The surface that the binder covered on this acylphosphatase, from Gammaproteobacteria, was mostly helical, with a loop at one side and a few strand residues at another. It offered a mixture of hydrophobic, polar and charged side chains. Nothing was measured in a laboratory: the structures were computed, and each effect was judged from the predicted interface.

The target sequence was: MAKICISAFVAGKVQGVWFRKSTMDEALSYGLTGWVRNLSDGRVQVMLCGESNAVRQVEAWLQIGPALANVAQVISESLPYDESFNGFVMRGDEREC

The starting minibinder, of 85 residues, was: EEEYLWVTALMSKEQFRAIYRAYRGKGRFAKRLEDGTWIFAVPRSLVSRAEIERLARELGIRPRIIVKEGEEVIINGVRYSFLSR

Predicted starting complex, target first:
């Protein structure tokens, strides 16, 4: 299997509903690396890297999210694999400060 | 060479979550259409048609199942592929 990354933007009722924690848990269960963060515009941004089939499965999961979320849209872009990430982490919010 | 089961069904978020959990690690393709229809693919070597039909009945899902050799399918005139390139 080829290794890839994707960058995804998730819109809807996706903040304050455990989305970042749930994304991290899901990504780690597949052995993916990357990160997830809240954006100031209300979206969640996710970087997923790893084996292509695993990345695509978590990408599909982003369409539903955790039980409290209501995902309206996921827009993603495939990127070359980036091995610089260590594990999968929750990042601080963009412009949250 | 390898045959895949391509499954199309209208599903709620909860119904798809149950499907996702059942075939975790075995899926090769998954996409949600704007009308709530999901398309997913699993290798026939790992998941039988009968297994999918049983789970669909338990969940109240009405699936359409297409058996296709190779990593592409055409559904309602639209091509879907899981090739890495």

Each mutation was made in the working design, the best one so far, and compared with it.

The first design carried R24->P in a binder loop. The starting design had no reliable placement on the target, so no contacts could be assigned to the arginine. The mutant came out behind in the prediction. It could not be placed reliably either, which left no structural explanation.

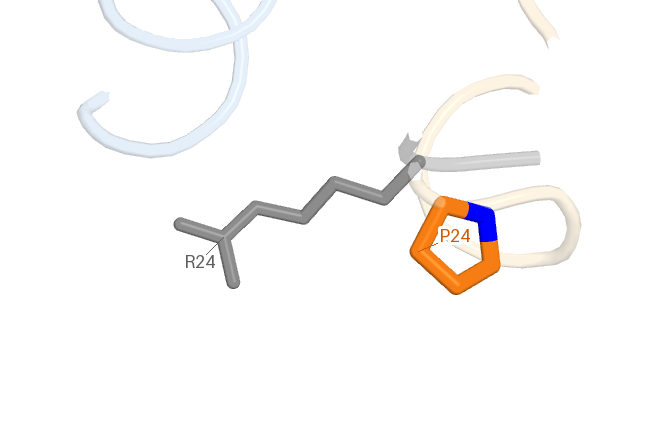
R24->P, with the old binder overlaid on the new pose, the old side chain gray and the new one orange; target residues, blue in close-ups, were too distant to draw. In every panel, a dashed line is a polar contact in that particular model; a bond that most other predictions lack is treated as absent in the text.

F16->M changed a residue in the binder's first helix, again with no known contacts. This design came out far ahead in the prediction and became the working design. The binder now took up a defined position, with its M16 against target I64. A flexible hydrophobic chain may have fitted there more easily than a rigid ring.

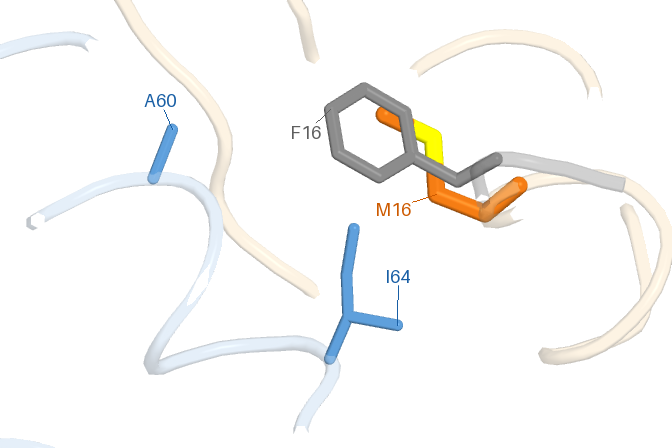
F16->M, shown with target A60 and I64.

Binder R24 now formed a salt bridge with target E26, hydrogen-bonded to target S29 and lay against target Y30. The mutation R24->F put the design far behind, and the prediction no longer settled on a placement. Phenylalanine offers neither a charge nor a side-chain hydrogen bond, so those polar links had probably helped to locate the binder.

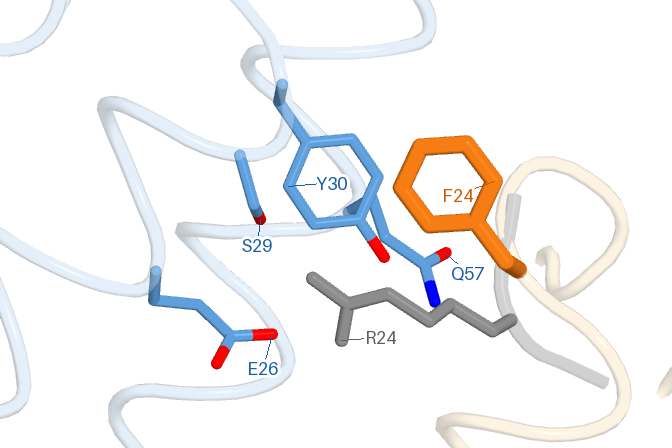
R24->F, shown with target E26, S29, Y30 and Q57.

F82->R altered a loop residue near the binder's C-terminus that rested on target R56. The result fell behind the working design. The new arginine put positive charge beside that target arginine, and binder E71 lost its salt bridge to it. Repulsion was a likely contributor, along with removal of the ring.

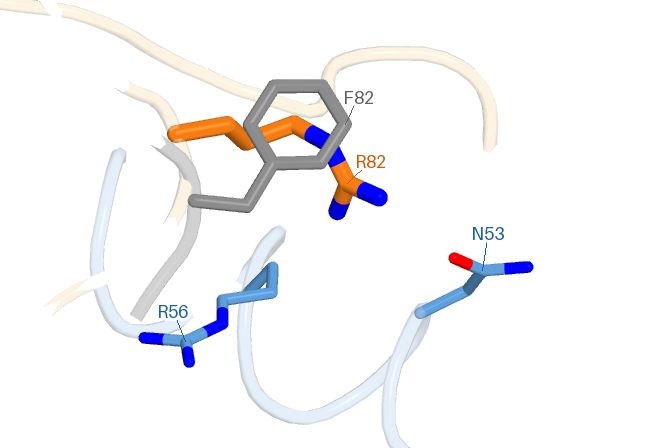
F82->R beside target N53 and R56.

In the binder's second strand, F29->I replaced a residue that only grazed target A60. The prediction placed this design far behind, with no dependable binding geometry. So small a contact did not explain the loss, though the ring may have supported the binder's own fold.

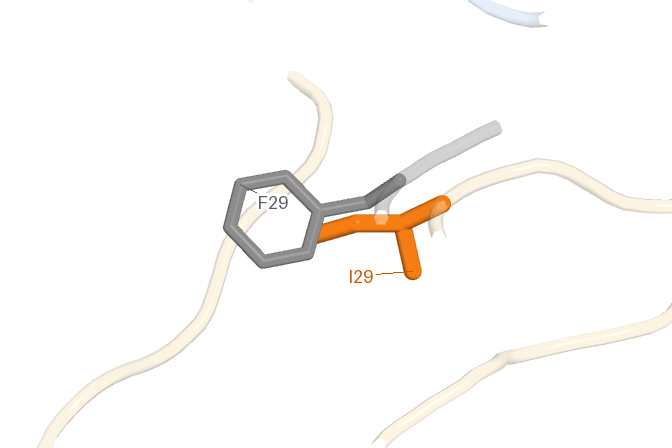
F29->I, with no target residue near enough to draw.

R17->V, in the binder's first helix, replaced an arginine that leaned on target I64. The two designs came out about level, and the arginine stayed. Valine only brushed I64, while binder K13 gained a hydrogen bond to the backbone of target G65. The loss and the gain may have offset each other.

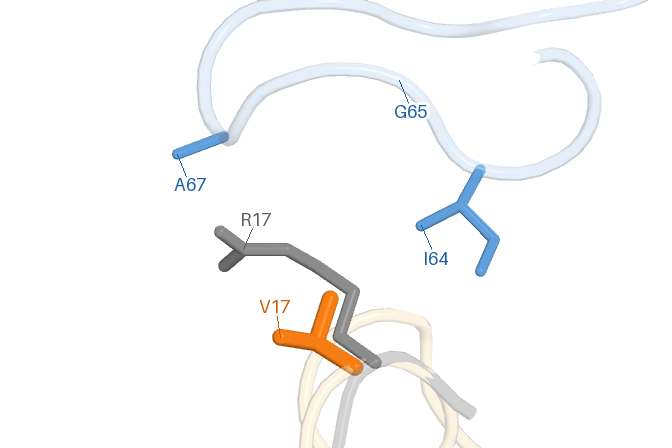
R17->V near target I64, G65 and A67.

G25->Q added a side chain to a binder loop glycine whose backbone hydrogen-bonded to target Y30 and Q57. This design finished far behind in the prediction and had no trustworthy placement. Glycine permits close approaches and unusual backbone angles, and the loop may have needed either to make those bonds.

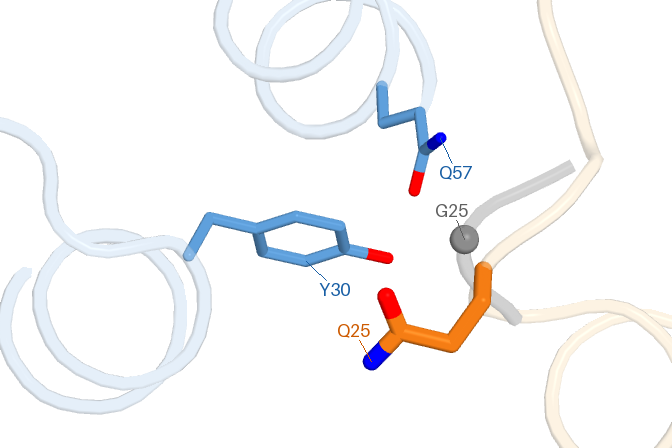
G25->Q, shown with target Y30 and Q57.

G27->I added a side chain to another glycine of that loop, whose backbone hydrogen-bonded to target Q57. The prediction put it far ahead, and it joined M16 in the working design. The bond to Q57 remained. Elsewhere, the backbone of binder R32 gained a hydrogen bond to target Q63, and binder K13 lost one to the backbone of target P66. That exchange hardly accounted for so large a gain; perhaps the branched side chain restricted the loop to a useful shape.

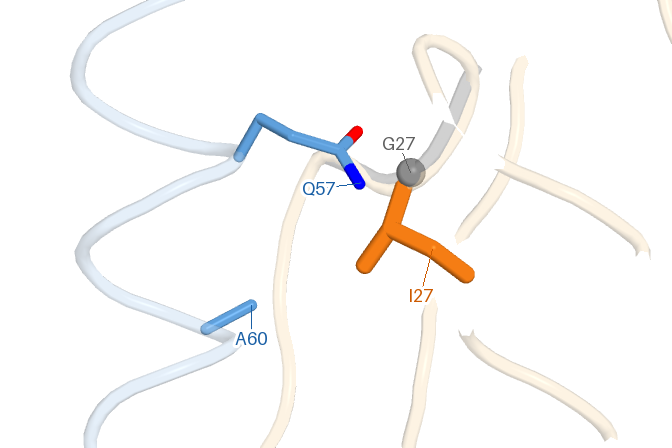
G27->I beside target Q57 and A60.

R17->L returned to the binder's first helix, where the arginine touched target I64 and hydrogen-bonded to the backbone of target G65. This design came out ahead and was carried forward. Leucine nestled against both W61 and I64 of the target. Binder K13 gained hydrogen bonds to the target backbone at I64 and P66 and a contact with target A67, although the link from binder R32 to target Q63 disappeared. Leucine probably reached hydrophobic surface that the shorter valine could not, though the two were tried in different working designs.

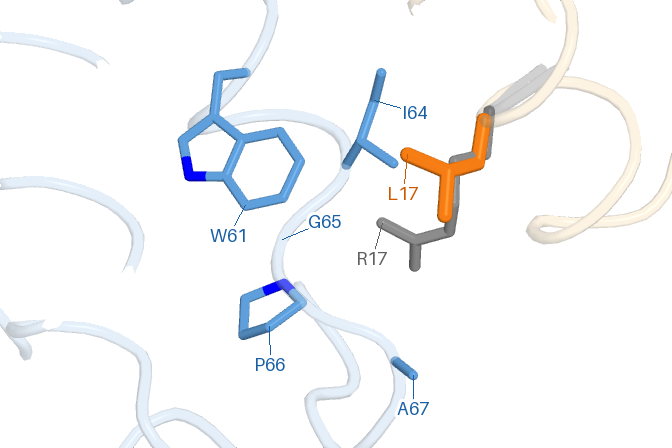
R17->L among target W61, I64, G65, P66 and A67.

Y20->T lay about a turn along the same helix. The tyrosine hydrogen-bonded to target E26 and Q57 and lay across both, as well as target A60, W61 and I64. Threonine left the design far behind in the prediction. It made only glancing contact with Q57 and I64, and the backbone of binder L83 lost its hydrogen bond to target R56. A hydroxyl on so short a side chain apparently could not replace tyrosine's reach and broad face.

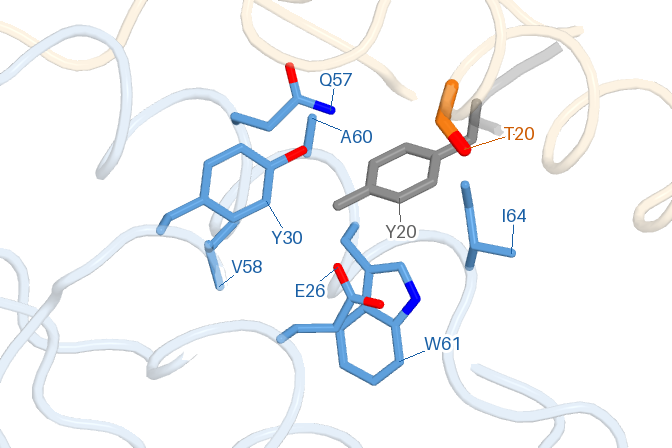
Y20->T, with target residues including E26, Q57, W61 and I64.

R28->H, in the binder's second strand, replaced an arginine that touched and hydrogen-bonded to target N53. The mutant came out far behind. Histidine made these interactions with target R56 instead, while binder Y20 lost a hydrogen bond to target Q57 and its packing against target Q57 and A60. Switching partners may have shifted the binder enough to unseat the tyrosine.

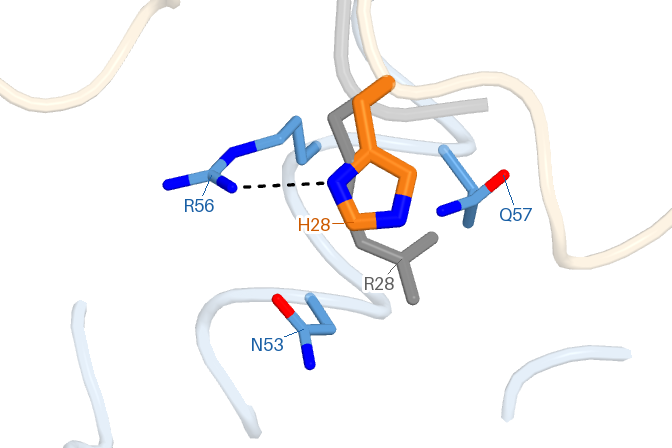
R28->H near target N53, R56 and Q57.

E71->Y changed the binder loop glutamate that formed a salt bridge with target R56. In the prediction, this design fell behind. Tyrosine found no consistent partner, and binder L83 came away from target I6, E59 and S76. The charge pair had probably helped to hold the binder's tail in position.

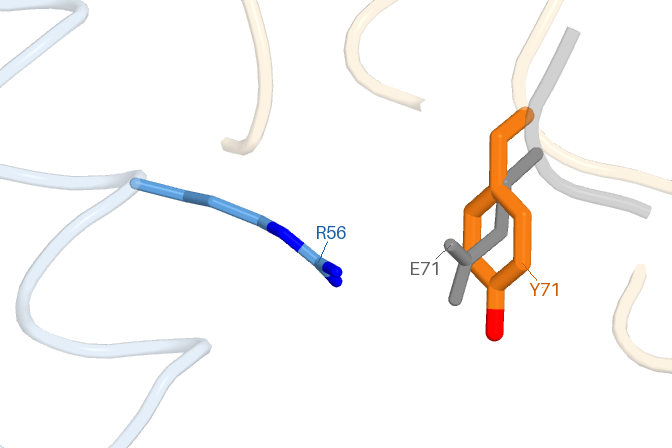
E71->Y, shown with target R56.

F82->L put an aliphatic side chain in place of the binder ring lying on target R56. It landed far behind the working design. Leucine still touched R56, but other contacts rearranged. Binder R28 met target R56, and binder L83 traded target S76 for I4 and V55. Binder Y20 and I27 lost their packing against target A60 and Q57, respectively. Together with F82->R, this suggested that a flat aromatic face suited the target arginine and helped to align the interface.

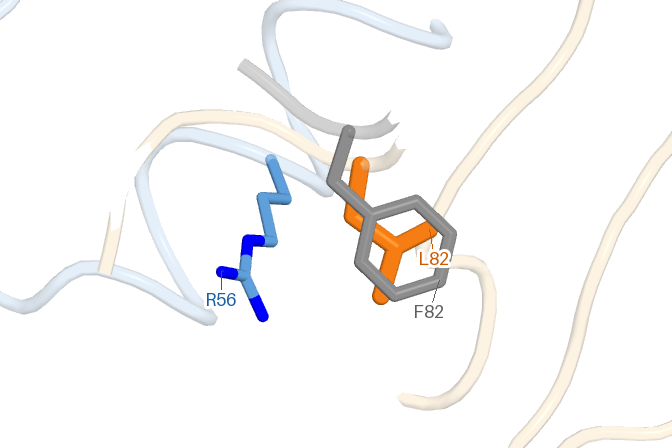
F82->L beside target R56.

Y20->I placed a branched hydrophobic residue where the binder's tyrosine spanned target E26, Q57, A60, W61 and I64. The prediction ranked it far behind. Isoleucine touched I64 and hydrogen-bonded to Q57 through its backbone. The salt bridge to target E26 passed from binder R24 to R21, and binder K13 and G25 lost hydrogen bonds to target I64 and Y30, respectively. Hydrophobicity alone seemed insufficient here.

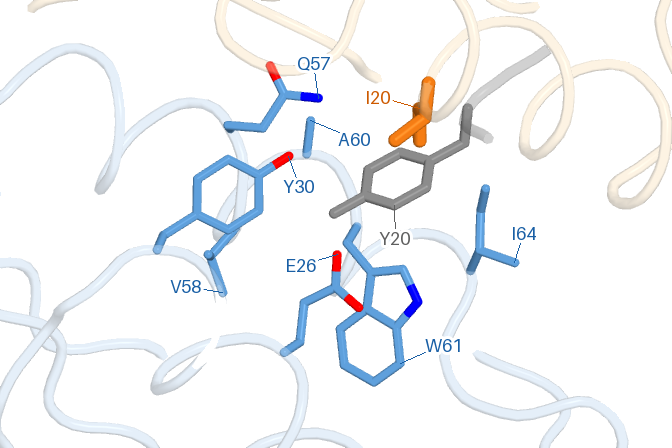
Y20->I, with target residues including E26, Y30, Q57 and I64.

M16->Q exchanged the binder methionine resting on target I64 for a polar residue of similar length. This design came out far behind. Glutamine still reached I64, but binder K13 no longer lay against that residue, nor binder I27 against target Q57. An amide is costly to remove from water and was probably a poor match for this nonpolar spot.

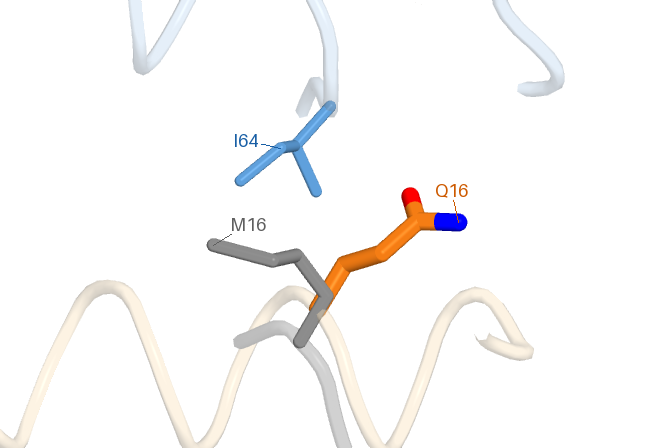
M16->Q beside target I64.

Y20->V put a small hydrophobic side chain in place of the binder tyrosine that reached from target E26 to I64. It trailed far behind in the prediction. Like isoleucine, valine kept only contact with target I64 and a backbone hydrogen bond to target Q57, and binder R24 lost its salt bridge with target E26. New hydrogen bonds from binder K13 to target A67 and from binder R32 to target Q63 apparently could not make up for the missing ring and hydroxyl.

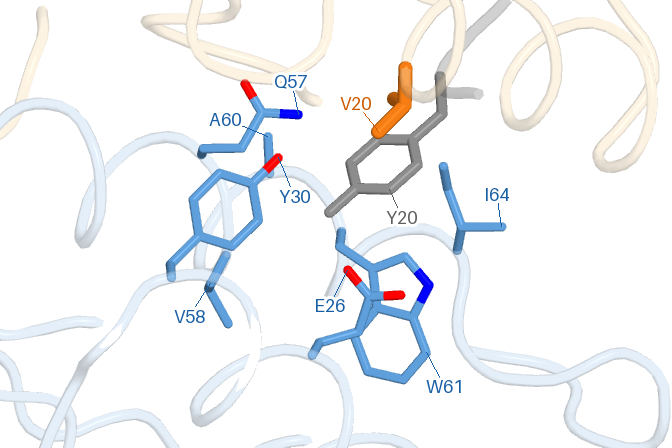
Y20->V, with target residues including E26, Q57, A60 and I64.

The best design overall combined F16->M, G27->I and R17->L. It came out far ahead of the starting design, with a confidently predicted interface.

Its sequence was: EEEYLWVTALMSKEQMLAIYRAYRGKIRFAKRLEDGTWIFAVPRSLVSRAEIERLARELGIRPRIIVKEGEEVIINGVRYSFLSR

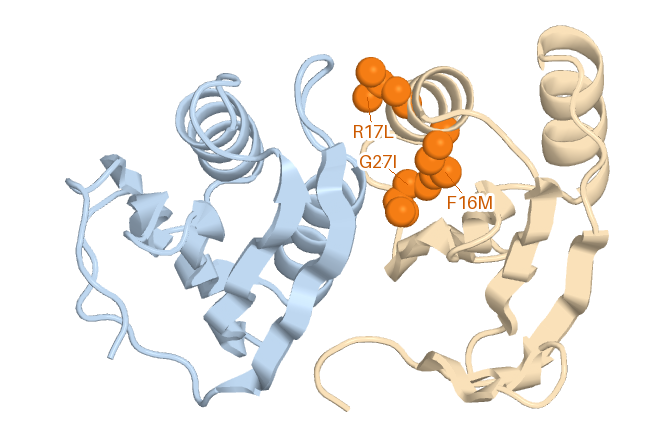
The whole final complex, with the target pale blue, the binder pale orange and the side chains that differ from the start as orange spheres.

The predictions favored a binder helix that met the target's hydrophobic patch with flexible, nonpolar side chains: methionine at 16 against target I64, and leucine at 17 against target W61 and I64. Beside them, binder K13 hydrogen-bonded to the backbone of the target loop, although it was never varied. At binder position 20, they favored tyrosine, which combined broad packing with hydrogen bonds to target E26 and Q57.

Outside that helix, they favored arginines at binder positions 24 and 28, facing target E26 and N53, and a loop with glycine at 25 but isoleucine at 27. Binder position 29 did better with phenylalanine despite its slight contact. Target R56 was best served by an acid at binder position 71 and an aromatic ring at 82. The binder changes to avoid, by these predictions, were a smaller side chain at 20, a ring or amide at 16, added bulk at 25, loss of the charged residues at 24, 28 or 71, and a positive or aliphatic residue at 82.